A nanobody against a bacterial ClpX-type ZB domain-containing protein

A glutamate on a strand, followed in sequence by a glycine, a histidine and an arginine, marked the site studied on this bacterial ClpX-type ZB domain-containing protein. All structures and binding outcomes described here were computed, and none came from an experiment.

Target sequence: MQREGADLDNMQPEDFICDFSRRAWDGSFPMVEGHRGALISGDCLTVAFRFVVLEEQTSLEPGYTCTMCLEERKDRCWQSPAYEDALICLRCIRQGSTKLDKDPDWDWTKPKAENPAEPAS

Starting nanobody: QVQLVETGGGLVQPGGSLRLSCTASGFTLREYFMNWVRQAPGKGLEWLSRIGTFFGSTKYADSVKGRFTISRDNAKNTLYLQMNSLQPDDTAVYFCARGGGSDYDGLDALDSWGQGTQVTVSS

Folding the sequences together gives this model.
Amino acid sequence: MQREGADLDNMQPEDFICDFSRRAWDGSFPMVEGHRGALISGDCLTVAFRFVVLEEQTSLEPGYTCTMCLEERKDRCWQSPAYEDALICLRCIRQGSTKLDKDPDWDWTKPKAENPAEPAS
Amino acid sequence: QVQLVETGGGLVQPGGSLRLSCTASGFTLREYFMNWVRQAPGKGLEWLSRIGTFFGSTKYADSVKGRFTISRDNAKNTLYLQMNSLQPDDTAVYFCARGGGSDYDGLDALDSWGQGTQVTVSS
């Protein structure tokens, strides 16, 4: 989202706000863009990926509107625990995660399943 | 009343450069994901590049990464494609297209298209 009072013709870094945490951007962490200026930070995307993709959970039943794509969705979603109107669907989680994982400018990678049994014990 | 008009195509020698423009009317460019797509003679459509909304994130097809740059001028409601190091394989009709809001892999989600501009790369 854009900061309230931002000059939309001359936006500054702090005018870009994560819809899911309301953290203002300072250029030090990645953001994924959705439609109409929707934004999810890499940190929120990590939480959403763990919840929806790895743990196969959902925050709401089908019929919600995704904040990122603005579509009424039938797939699983993650709802921000702090901002109940911020919702990201499974499709947008996968798309955003693939984009960031391939982005050489950022050290973000797709979360891995936490396995109590070590791969090599 | 959504309209997209491409300009700036033409004939260029291999290794040359062109800048394509796409002027939008009936909507505000920066509110939508905007795309460039091309069609070479006798070929299917090839997605090339996308620019995001207010944040302006970009993405490129591997075939054009490093040579082509997508940008926009919000005051003029105009999208650009800067094309450098052009090769004969880049000969095509180039289209700009507006994203329909649902799919990052490109062609099916594009809901409005320009008429295209011809780019010909020939020695």

Residues were numbered sequentially along each chain, without an antibody scheme. At the start, the binder's CDR2 loop surrounded that glutamate, target E33, while CDR1 lay along target E33 to R36 and CDR3 touched target Q95 on a helix. Each mutant was made from the best design so far, the incumbent, and compared with it.

Predicted affinity for the S102L mutant, in CDR3, went up. Serine had only grazed target Q95, whereas leucine packed against target M68 and C92 and formed a backbone hydrogen bond to Q95. Covering two sulfur-containing side chains with a nonpolar group probably outweighed the contacts lost by binder G56 and Y104. This mutant became the incumbent.

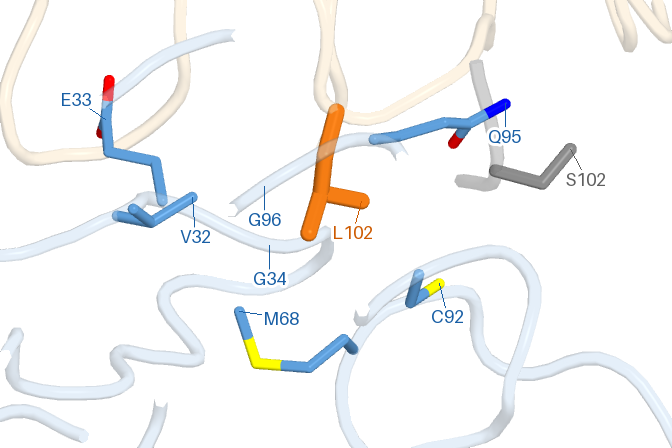
S102L near target M68, C92 and Q95, with the old binder laid onto the new pose, the old side chain gray, the new one orange and target residues blue. These views use one predicted model apiece and draw its polar contacts as dashes; the discussion ignores those that don't recur across predictions.

Once F55G was introduced in CDR2, the nanobody became a weaker binder in the model. The phenylalanine had rested against target F16, W25, M31, E33 and L39, and glycine kept only the backbone hydrogen bond to E33. Leaving this largely hydrophobic patch uncovered was the likely cost.

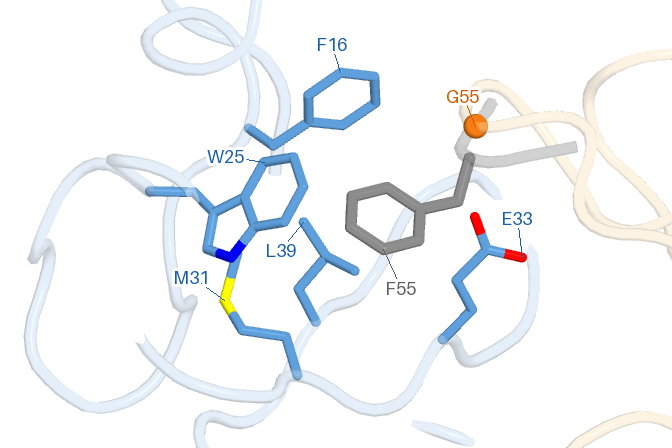
F55G beside target F16, W25, M31, E33 and L39.

Computed binding after T53G, also in CDR2, fell below that of the incumbent. Threonine had hydrogen-bonded to target E33 and the backbone of G34 and had leaned on H35. Glycine scarcely reached E33, and binder S57 lost its own bond to that glutamate. Either the missing side chain or a more flexible loop could have been responsible.

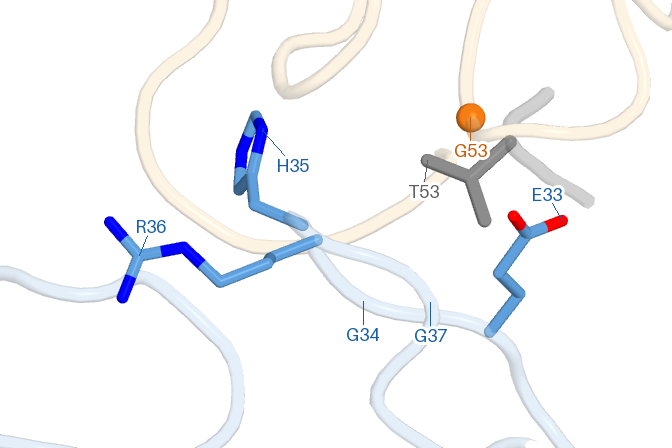
T53G beside target E33, G34 and H35.

The F33Y replacement in CDR1 was predicted to hurt. Tyrosine kept the ring's packing against target E33, G34 and H35 and added a hydrogen bond to the E33 backbone. The contacts did not explain the decline, although a hydroxyl entering an interface must give up water, and one new bond may not repay that cost.

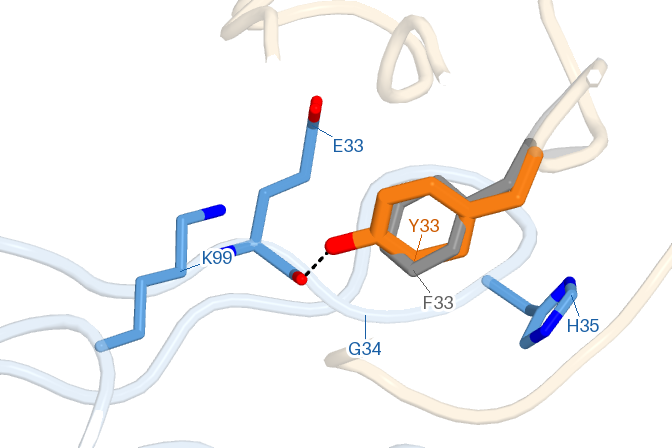
Binder F33Y with target E33, G34, H35 and K99.

According to the prediction, T53P left the binder about as good at holding the target as before. Proline gave up all of threonine's hydrogen bonds to the target and simply packed against target E33. Since glycine had done worse here, filling the space or restraining the loop seemed to matter more than those bonds. The incumbent kept its threonine.

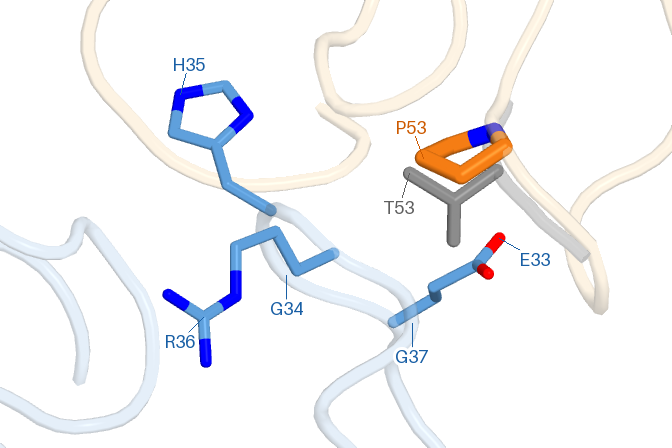
T53P along the target segment from E33 to G37.

Predicted affinity for the L102P mutant went down. Proline touched target V32 and Q95 but abandoned M68 and C92, and the backbone hydrogen bond to Q95 disappeared. Like serine, it apparently lacked the reach that suited leucine to this patch.

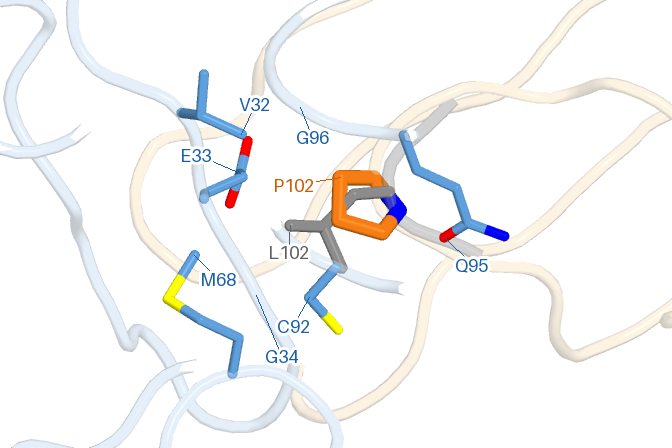
L102P among target V32, M68, C92 and Q95.

With F33T in place, the nanobody was expected to bind more weakly. Threonine made a backbone hydrogen bond to target H35, but the ring's packing across target E33, G34 and H35 was gone, and backbone bonds from CDR3 were rearranged. A glycine leaves the target's main chain exposed, and a flat ring probably covered it better than a short, branched side chain could.

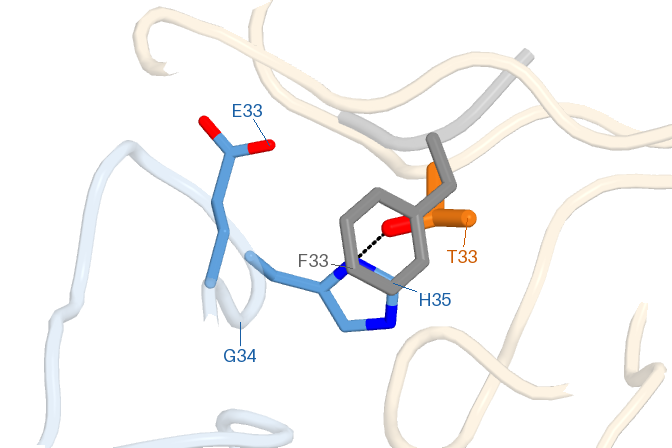
Binder F33T with target E33, G34 and H35.

Per the model, binding moved downward after E31Y in CDR1. Both residues packed against target R36 and shared a main-chain hydrogen bond with it, but only glutamate formed a salt bridge. Although other contacts also shifted, the result suggested that this arginine was better met by a negative charge than by an aromatic ring.

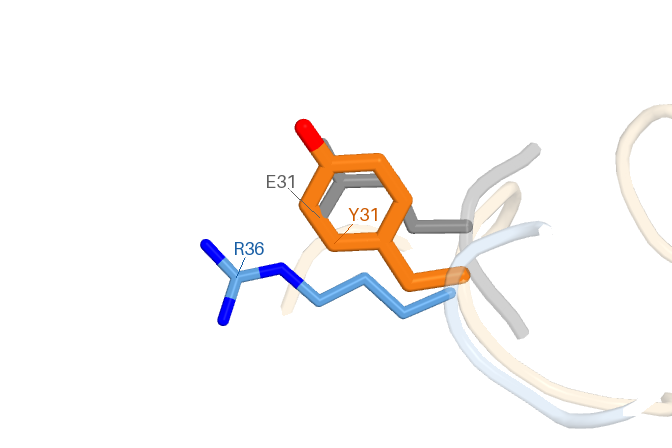
E31Y beside target R36.

The F54Q replacement in CDR2 appeared to hurt badly in the calculation. Phenylalanine had lain against target Q2, M11, R36 and G37, all in loops. Glutamine kept Q2 and G37 and gained a backbone hydrogen bond to target E33, but lost M11 and R36. A flexible amide was presumably a poor substitute for a broad nonpolar face against methionine and the long arginine side chain.

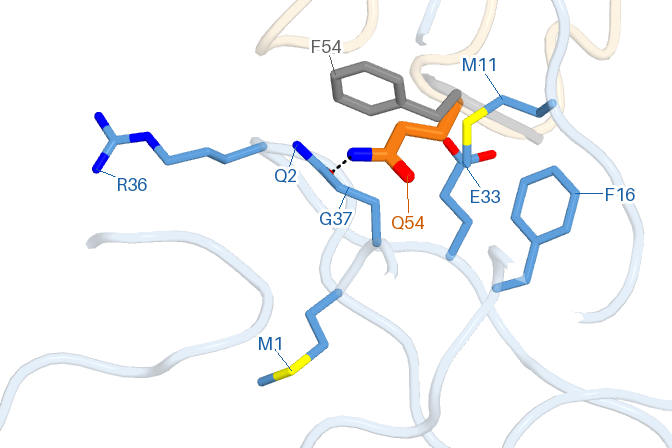
F54Q among target Q2, M11, E33, R36 and G37.

According to the prediction, R30L in CDR1 made the binder worse at holding the target. Arginine had hydrogen-bonded to the backbone of target L8, whereas leucine found no lasting contact, and binder F54 lost touch with target M11. Being shorter and lacking a side-chain donor, leucine probably had little to offer this loop.

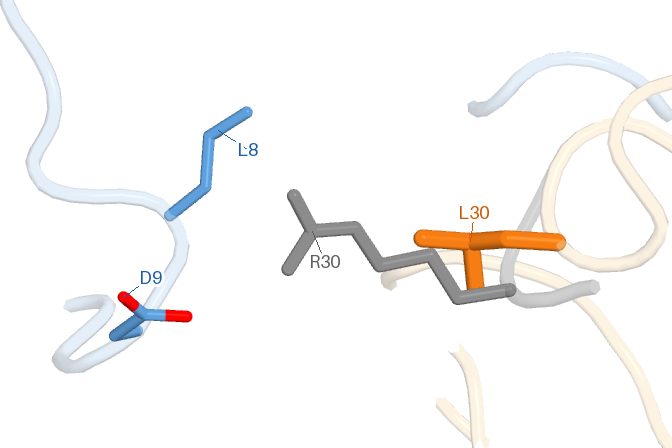
R30L near target L8 and D9.

Predicted affinity for the G52N mutant, in CDR2, rose sharply. Glycine had hardly met the target, but asparagine hydrogen-bonded to target E33 and the backbone of G34. Its amide plausibly filled a vacant space with groups suited to both a carboxylate and a main chain. Elsewhere, binder Y32 gained contact with target L70 and binder G101 bonded to target H35, while binder R30 and T53 each lost a hydrogen bond. The mutant, S102L+G52N, became the incumbent.

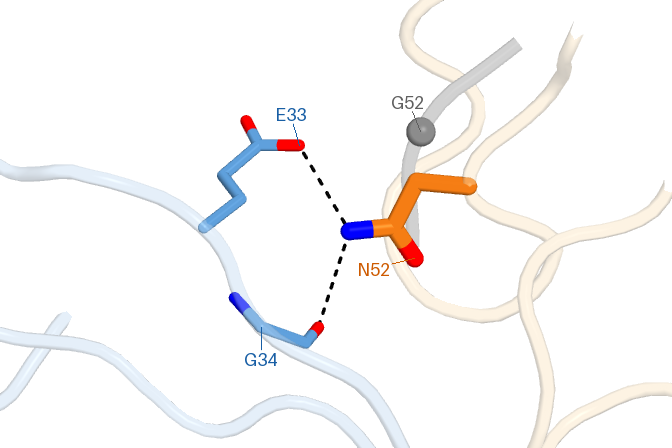
G52N beside target E33 and G34.

Once G101A was introduced in CDR3, modelled binding was neither clearly tighter nor weaker. Glycine's backbone hydrogen bonds to target H35 and E71 gave way to packing against G34 and H35, and binder L102 lost its bond to target Q95. Gains and losses seemed to cancel, and glycine stayed.

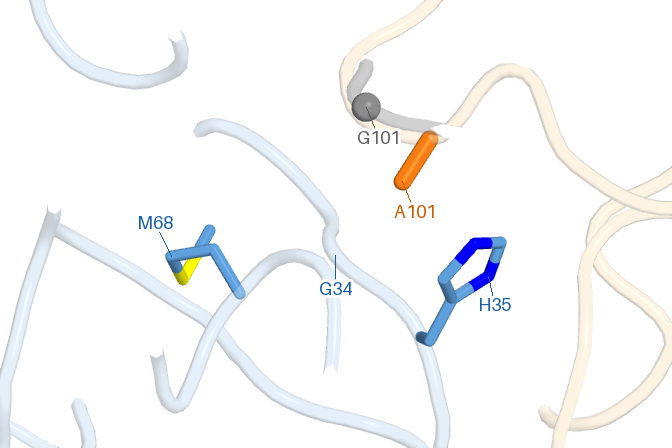
G101A near target G34, H35 and M68, with the old binder laid onto the new pose.

Computed binding after F33Y, now made alongside binder N52, fell far below that of the incumbent. Phenylalanine had packed against target G34 and H35 and formed a backbone hydrogen bond to H35. The mutant could not be placed reliably on the target, so no particular contact could be blamed.

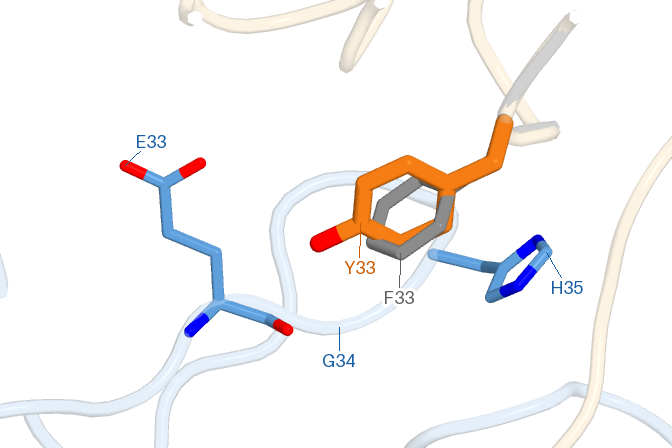
Binder F33Y laid onto the earlier design's pose, with target E33, G34 and H35.

The G99H replacement in CDR3 was predicted to hurt. Histidine packed against target H35, which glycine had only brushed, and several neighbouring contacts shifted. The added contact brought no net benefit, perhaps because a bulky, polar ring was hard to accommodate at the base of the loop.

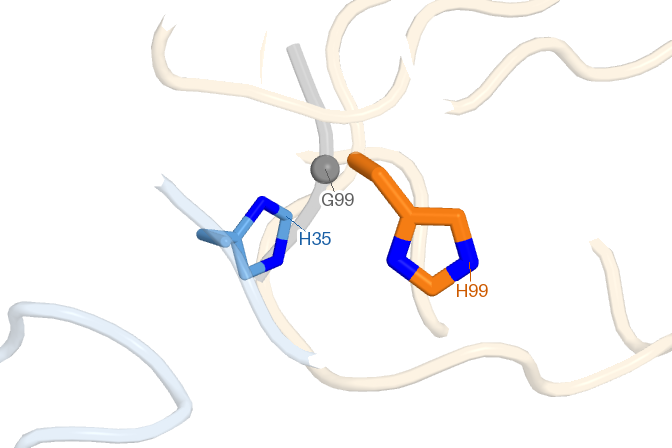
Binder G99H beside target H35.

According to the prediction, G99A made the binder better at holding the target. Alanine itself still only brushed target H35. Binder Y32, F33 and F55 gained packing against target H35, E33 and M11, respectively, but the same shifts had accompanied histidine and could not alone explain the gain. A methyl group may have steadied the loop without crowding it. The replacement was carried forward in the incumbent.

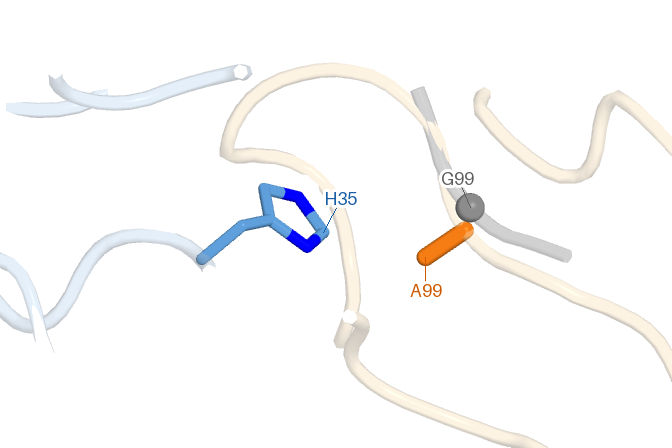
Binder G99A beside target H35.

Predicted affinity for the D103S mutant, in CDR3, dropped. Aspartate had hydrogen-bonded to target Q95 and packed against it, whereas serine held no stable contact. The salt bridge from binder D105 to target K99 also vanished, as did the packing of binder Y104 against target E33. The aspartate thus seemed to help position this whole stretch against the target.

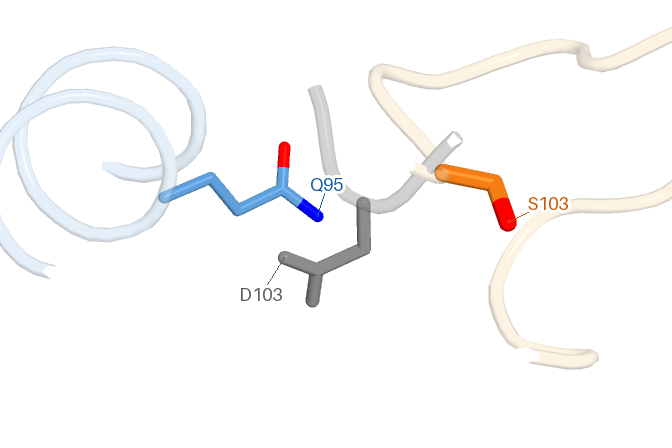
D103S beside target Q95.

Once F33Y was introduced into the incumbent bearing A99, the nanobody became a much weaker binder in the model. Tyrosine hydrogen-bonded to target E33 and kept the contacts with H35, but no longer packed against E33 and G34. It had now fared worse in three backgrounds, once with its packing intact, which suggested that the hydroxyl itself was poorly tolerated.

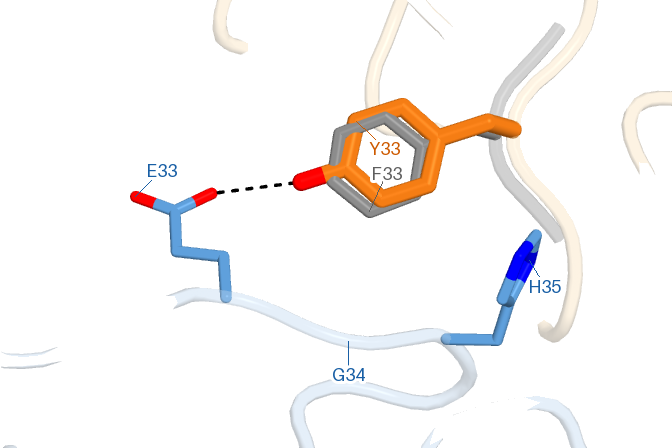
Binder F33Y with target E33, G34 and H35.

The best design overall was G52N+G99A+S102L. Its predicted binding ranked far above that of the start, and its interface was modelled with confidence.

Final nanobody: QVQLVETGGGLVQPGGSLRLSCTASGFTLREYFMNWVRQAPGKGLEWLSRINTFFGSTKYADSVKGRFTISRDNAKNTLYLQMNSLQPDDTAVYFCARAGGLDYDGLDALDSWGQGTQVTVSS

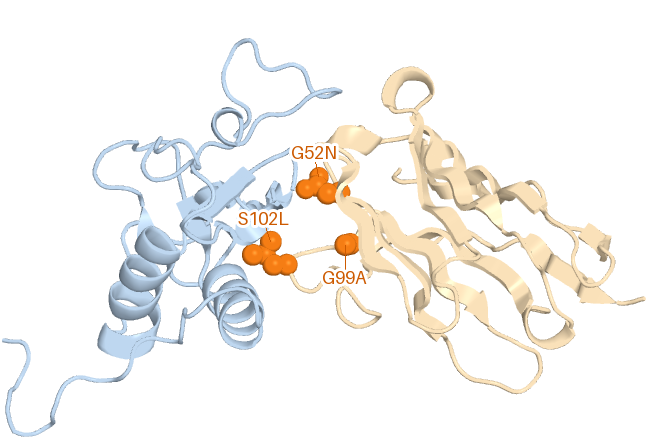
The whole final complex, with the target pale blue, the binder pale orange and the side chains that differ from the start as orange spheres.

For this target, the predictions favored nonpolar packing around a few well-placed polar groups. The packing came from binder F33 over target E33 to H35, binder F54 against target Q2, R36 and G37, binder F55 against target M11, F16 and L39, and binder L102 against target M68 and C92. The preferred polar partners were an asparagine at binder position 52 for target E33, a glutamate at 31 for target R36 and an aspartate at 103 for target Q95. Binder position 99 did best with a small alanine and position 30 with arginine over leucine, while 53 accepted threonine or proline and 101 glycine or alanine.

The predictions disfavored removing the three phenylalanine rings or either of those acidic groups, and placing glycine at binder position 53, histidine at 99 or proline at 102. They also consistently disfavored tyrosine at binder position 33, even where it offered an extra hydrogen bond.